A surface of exposed hydrocarbon interspersed with charged groups poses two problems for a binder, which must match the shape of the nonpolar parts without stranding the charges away from water. One such site lay on the Panacea domain-containing protein of Megamonas funiformis, where helices and a loop placed aliphatic and aromatic side chains beside arginine, lysine and glutamate.

Target sequence: MKYSALDIVHYIITYSCEMNMRITNLRLQKLLYFIQQEYLKDYGKPLFFDDICAWKYGPVVPNVYYIYSGYGGLPILNKYESNLPNEIKKIY

Starting nanobody: QVQLQESGGGLVQAGGSLRLSCAASGHTSSISDMGWFRQAPGKEREFVGAILLLIGFTSYADSVKDRFTISRDNAKNTVYLEMNNLKPEDTAVYYCAASNDLLELATGPEDYAYWGQGTQVTVSS

Structure prediction before any mutation:
Amino acid sequence: MKYSALDIVHYIITYSCEMNMRITNLRLQKLLYFIQQEYLKDYGKPLFFDDICAWKYGPVVPNVYYIYSGYGGLPILNKYESNLPNEIKKIY
Amino acid sequence: QVQLQESGGGLVQAGGSLRLSCAASGHTSSISDMGWFRQAPGKEREFVGAILLLIGFTSYADSVKDRFTISRDNAKNTVYLEMNNLKPEDTAVYYCAASNDLLELATGPEDYAYWGQGTQVTVSS
Repeated sequence: MKYSALDIVHYIITYSCEMNMRITNLRLQKLLYFIQQEYLKDYGKPLFFDDICAWKYGPVVPNVYYIYSGYGGLPILNKYESNLPNEIKKIY
Repeated sequence: QVQLQESGGGLVQAGGSLRLSCAASGHTSSISDMGWFRQAPGKEREFVGAILLLIGFTSYADSVKDRFTISRDNAKNTVYLEMNNLKPEDTAVYYCAASNDLLELATGPEDYAYWGQGTQVTVSS
């Protein structure tokens, strides 16, 4: 079963906060692109079902972008309960 | 400011293995990438490999691909370079480097803002 990009984002943002590592919306979008490309290379199928679009400043998952657009260029600070299996978390 | 301290260098026979560590301290929250470079006597500093700290993606120079592995421990702000099947041409001073605000694995030394002092690796035949 494929995950939504937002499922992956919730894990990434929570991990970044726990490790005291800054992440902005733009960096989050680039990370989503890298994660999807590496997962496709390694497993032959996409990790998440959302489309990645080519915008002027790089690859973007639009619905994720708009959810966090209120931060502008500032670090995203949120914690979420993870719904990802441990085997997916271990990959990243 | 960020400080980087390499450790684990030494003398090893060809075919052997060695693990280098690089501990980061200071204002580490903005570091996005860490990488390894090396410099042999009379040569320019060359890219070995790098890692995106948050998600663990790696890239390597062709000369070390399949022999060297970079990993990280974000809780300790430390990256590692595992070197296997070492060859005399791997002899060099190995430098740890760090970049902030980049999410691309950079291969040029000009893309890294912080540098360690280096650790000597010598591979004897």

All structures and binding outcomes described here were computed, and none was measured. Residues are numbered sequentially along each chain, without an antibody numbering scheme.

The starting nanobody, which served as the first lead, relied mostly on CDR2. Its L54 lay against target Y15, S16, M21 and L31, while its L52, I55 and F57 together covered target L31, F34, I35, E38 and Y92. In CDR1, S29 formed a backbone-to-backbone hydrogen bond with target R22, and framework N74 hydrogen-bonded to target Y15.

The first mutant, E104F/L105G in CDR3, was predicted to bind far better and became the current lead. The glutamate had only grazed target K30, whereas the phenylalanine packed against both K30 and F34. Position 105 made no lasting contact in either form, but binder L102 now reached target K30 and L31, and binder L54 reached I12. An aromatic ring plausibly suited the lysine's methylene chain and the neighboring phenyl group, although the two mutations were not tested apart.

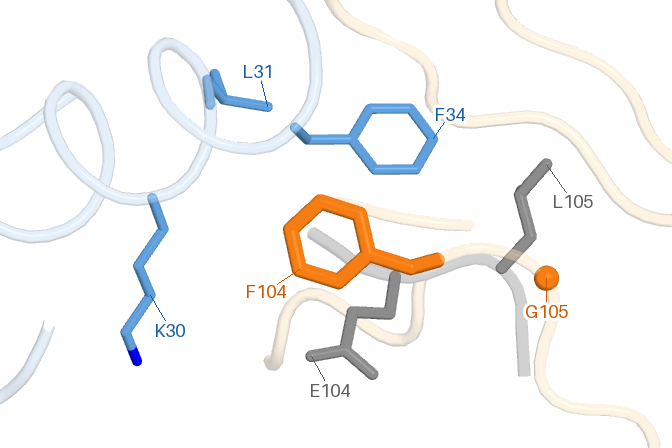
E104F/L105G beside target K30, L31 and F34, with the old binder laid onto the new pose, old side chains in gray, new ones in orange and target residues in blue. Each close-up shows one of several predicted models, with close polar atoms joined by dashes; some don't hold up in repeat predictions, and the text doesn't count them.

S32G/I55L was less likely to bind, by the model, and was set aside. Position 32 stayed at the fringe of target R27. Leucine 55 kept the isoleucine's contacts with target F34 and I35 and added L31, and binder L53 gained target M21. However, binder L54 lost target I12 and I23, and N74 lost its hydrogen bond, which may have outweighed the gains.

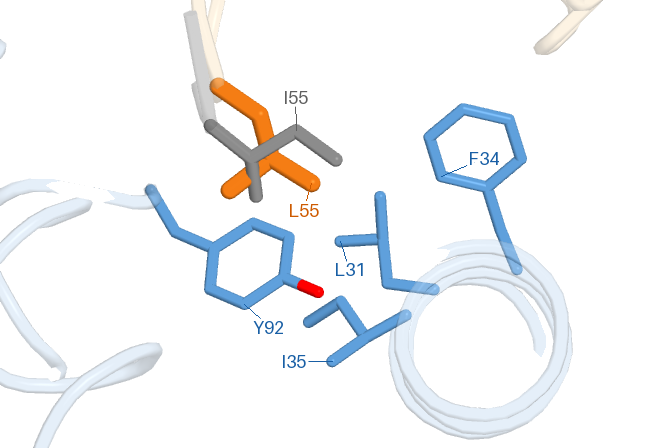
I55L among target L31, F34, I35 and Y92.

With F57A, predicted binding was far worse. The ring had rested on target F34 and E38, and without it the nanobody could not be placed reliably. A methyl group was probably too small to cover that stretch of helix.

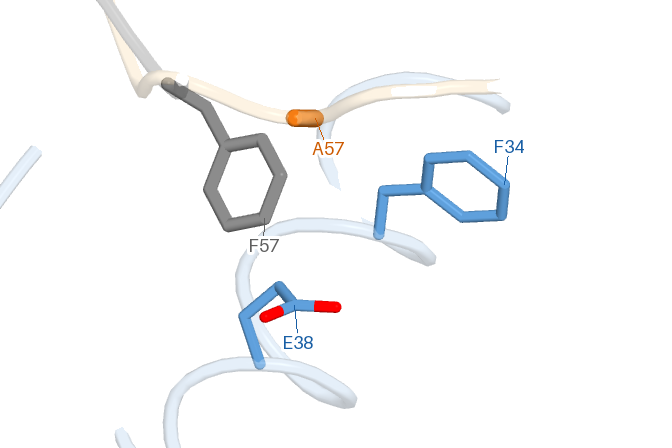
F57A beside target F34 and E38.

The CDR1 mutant S29F/S32V was predicted to bind worse. Phenylalanine 29 merely preserved the serine's packing and backbone hydrogen bond with target R22, while valine 32 settled against target R27, which its predecessor had scarcely reached. These contacts did not explain the decline.

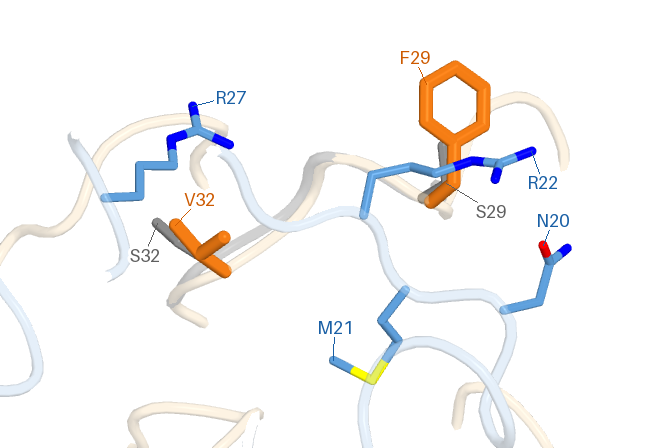
S29F/S32V near target N20, M21, R22 and R27.

I31Y/L53K left the nanobody far less likely to bind, by the model. Binder I31 and L53 had only brushed target R27 and M21, respectively, yet the mutant had no dependable pose. The added bulk, the added charge or both could have been responsible.

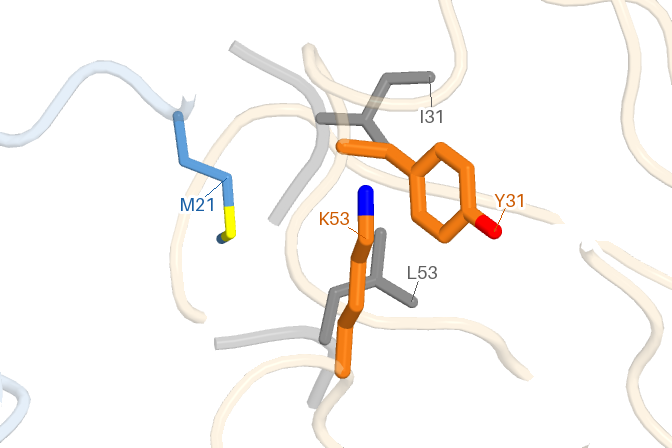
I31Y/L53K with target M21.

L54K was also predicted to bind far worse. The leucine had nestled among target I12, Y15, S16, M21 and I23, but the lysine lay against Y15 and Y92 in a shifted pose. Binder L102 replaced S29 as the backbone partner of target R22, and binder L52 and I55 lost target F34 and I35, respectively. The cost of burying an ammonium group in a largely nonpolar pocket was a likely cause.

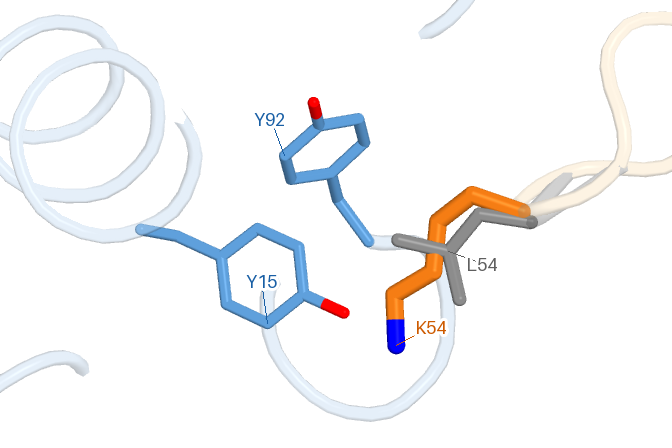
L54K with target Y15 and Y92, the old binder laid onto the new pose.

The model made F57P far less likely to bind. The ring that had covered target F34 and E38 was again gone, and no convincing complex emerged. Proline might have strained the backbone, but the similar result with alanine suggested that losing the ring was enough.

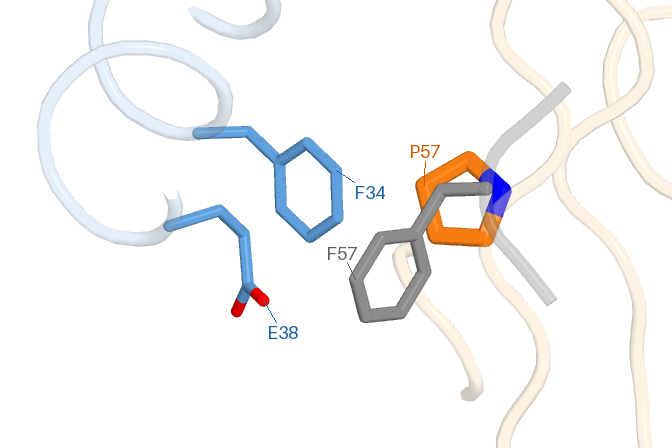
F57P beside target F34 and E38.

L54F was predicted to bind better and was carried forward as the current lead. The phenylalanine kept target S16, M21 and I23, and exchanged I12 and Y15 for R22, R27 and L31. Other binder residues took up what it left: I55 reached I12, and framework R72 hydrogen-bonded to Y15. Binder L52 also gained target L31. The larger, flat side chain appeared to span the space between loop and helices more fully while remaining nonpolar.

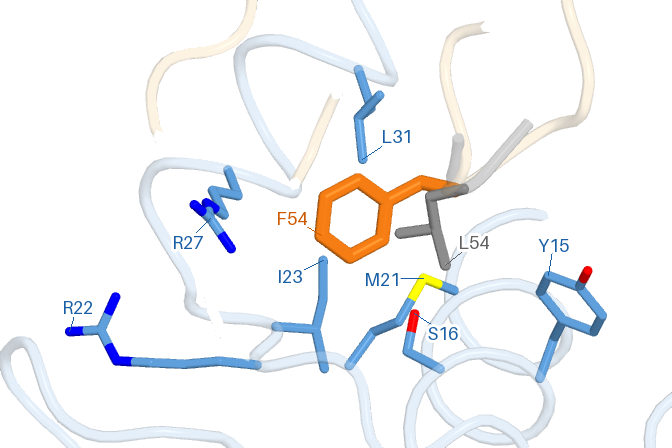
L54F among target Y15, S16, M21, R22, I23, R27 and L31.

For L53P, the prediction was far worse binding. The leucine had made only glancing contact with target Y15 and M21, but proline left the pose unresolved. Because proline restricts backbone rotation and lacks an amide hydrogen, it may have distorted CDR2.

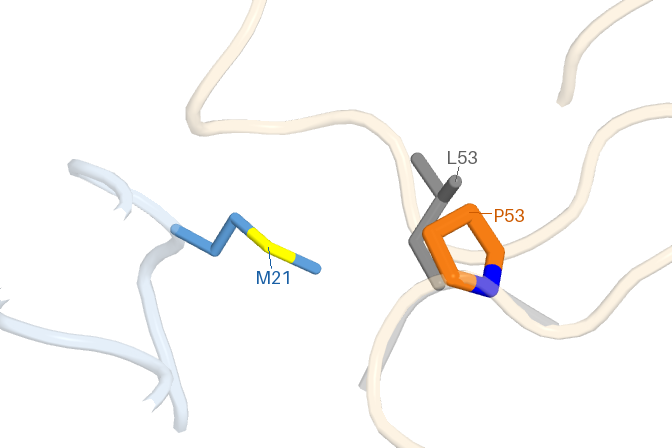
L53P near target M21.

N100D was predicted to bind about as well as the current lead and was not adopted. Both residues hydrogen-bonded to target R27 through the backbone, and the new negative charge brought no evident benefit. Binder R72 lost its hydrogen bond to target Y15.

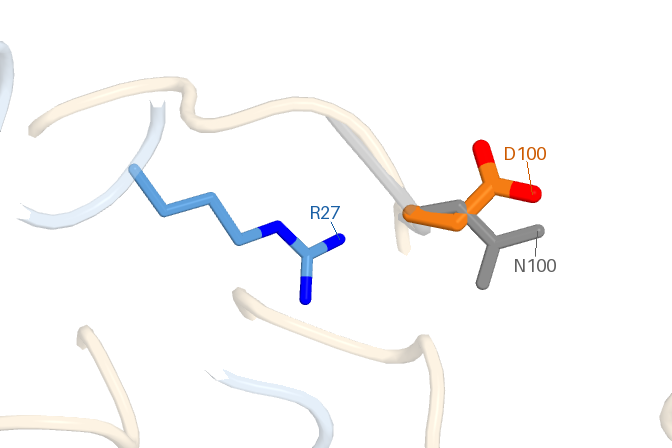
N100D beside target R27.

S30A likewise left predicted binding essentially unchanged, and the current lead stood. The backbone hydrogen bond to target R27 survived, which suggested that the serine hydroxyl was dispensable.

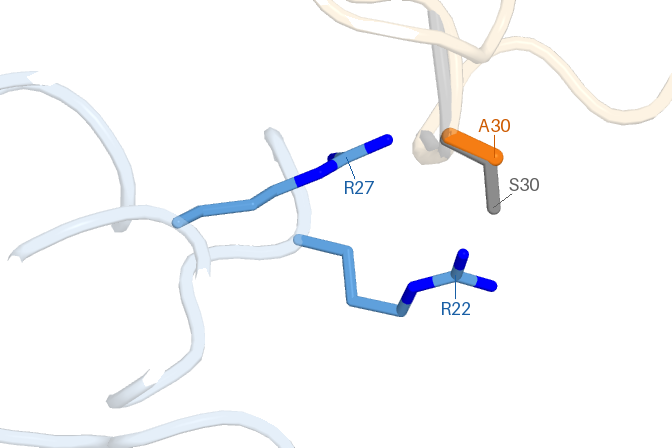
S30A near target R22 and R27.

S32G/M34V was more likely to bind, by the model, and became the current lead. Glycine gave up the serine's faint contact with target R27, and binder position 34 had no steady contact before or after. Elsewhere, binder I55 gained target L31 and N74 regained target M21, while R72 lost its hydrogen bond. The benefit was presumably indirect, perhaps through the seating of CDR1, and could not be assigned to either mutation alone.

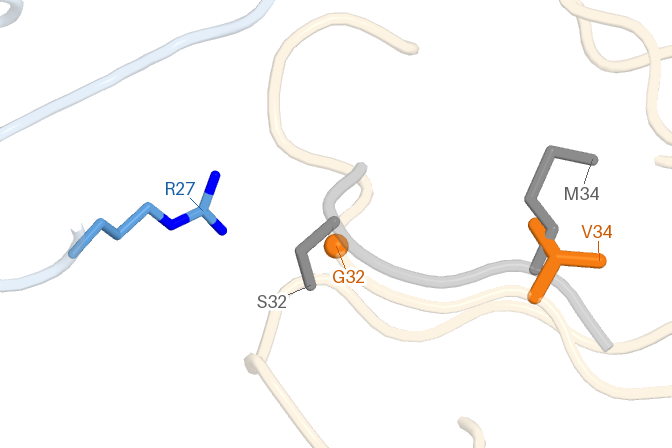
S32G/M34V with target R27.

L52W/I55D was predicted to bind far worse. Binder L52 had lain on target L31 and F34, and I55 on those residues as well as I12, I35 and Y92. The mutant found no reliable placement. A carboxylate would be poorly solvated in such surroundings, and the indole may have been too large, but their effects were not separable.

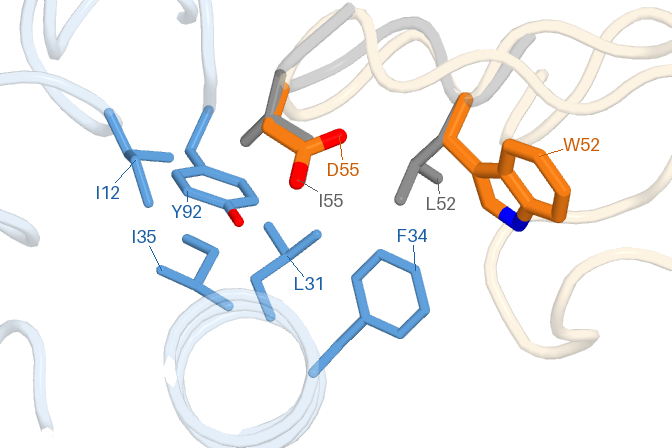
L52W/I55D laid onto the earlier design's pose, with target I12, L31, F34, I35 and Y92.

By the model, L53Y was far less likely to bind. Tyrosine packed on target M21, which leucine had only skimmed, and binder S29 gained packing on target R22. Meanwhile binder N74 lost M21 and I55 lost target I12. These modest changes hardly explained so large a drop, although the lysine and proline mutants also fitted the idea that L53 helped to shape CDR2.

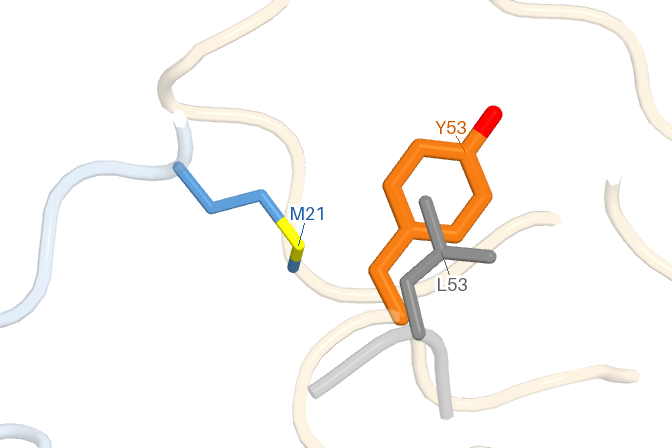
L53Y beside target M21.

Predicted binding was far worse for I55M/D101S. The nanobody adopted a different pose, in which methionine kept target I35 and Y92 but lost I12, L31 and F34. Serine 101 met target R22, whereas the aspartate had grazed R27. A flexible, unbranched chain may have located CDR2 less precisely than isoleucine, though the CDR3 mutation could have contributed.

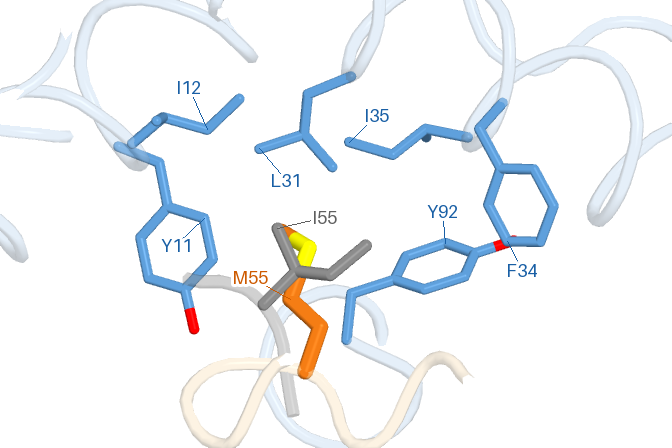
I55M among target Y11, I12, L31, F34, I35 and Y92.

F54L/G108R came out far less likely to bind in the model. The restored leucine recovered target I12 and Y15 but surrendered R22 and R27, and binder I55 lost I12. Position 108 made no steady contact as either residue. The direction agreed with the earlier preference for F54, and the greater size of the change hinted that the arginine or the altered CDR1 also mattered.

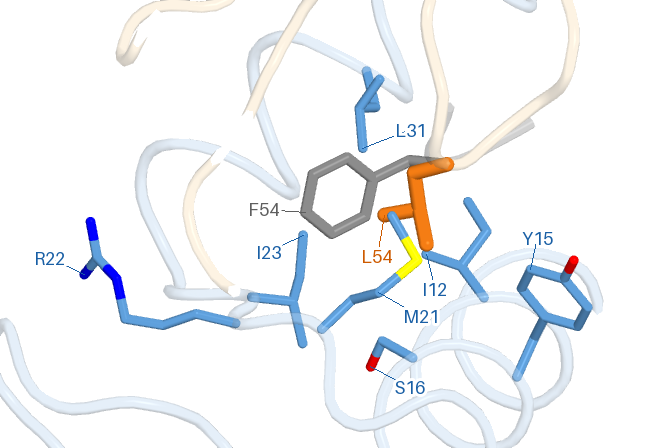
F54L among target I12, Y15, S16, M21, R22, I23 and L31.

I55L/F57L was predicted to bind far worse. Leucine 55 lost target I12 and I35, and leucine 57 kept target F34 but not E38. As the pose shifted, binder F54 left target R22 for I12 and Y15, L52 came off target F34, and S29 lost its backbone hydrogen bond. Both replacements were hydrophobic, so shape and size seemed to matter as well as polarity.

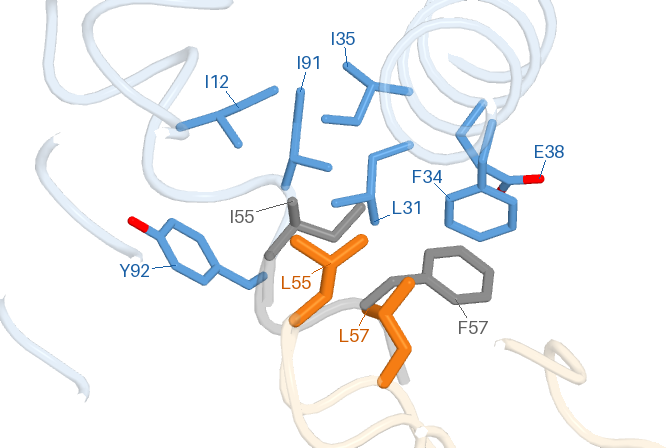
I55L/F57L with target I12, L31, F34, I35, E38, I91 and Y92.

The best design overall carried S32G/M34V/L54F/E104F/L105G. It was predicted to bind far better than the starting nanobody, with a confidently modelled interface.

Final sequence: QVQLQESGGGLVQAGGSLRLSCAASGHTSSIGDVGWFRQAPGKEREFVGAILLFIGFTSYADSVKDRFTISRDNAKNTVYLEMNNLKPEDTAVYYCAASNDLLFGATGPEDYAYWGQGTQVTVSS

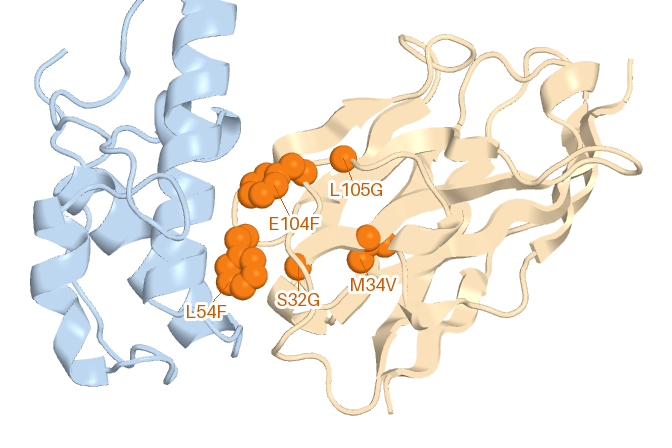
The final complex, with the target in pale blue, the binder in pale orange and side chains that differ from the start as orange spheres.

Taken together, the predictions favored a closely fitted nonpolar CDR2. It had phenylalanine at 54 between the target's loop and helices, isoleucine at 55 against target I12, L31, F34, I35 and Y92, and L52 and an aromatic F57 over target F34. In CDR3, L102 and F104, the latter introduced with G105, extended this cover to target K30. The G32/V34 pair in CDR1 was favored without steady contact of its own.

The polar contacts came mainly from the binder's backbone, at 29 to target R22 and at 30 and 100 to target R27, with framework N74 bonding to target Y15. The predictions argued against placing charge in the hydrophobic center, shrinking F57, or replacing L53 despite its slight contact. Every mutant that altered I55 also fared worse, although each carried a second mutation.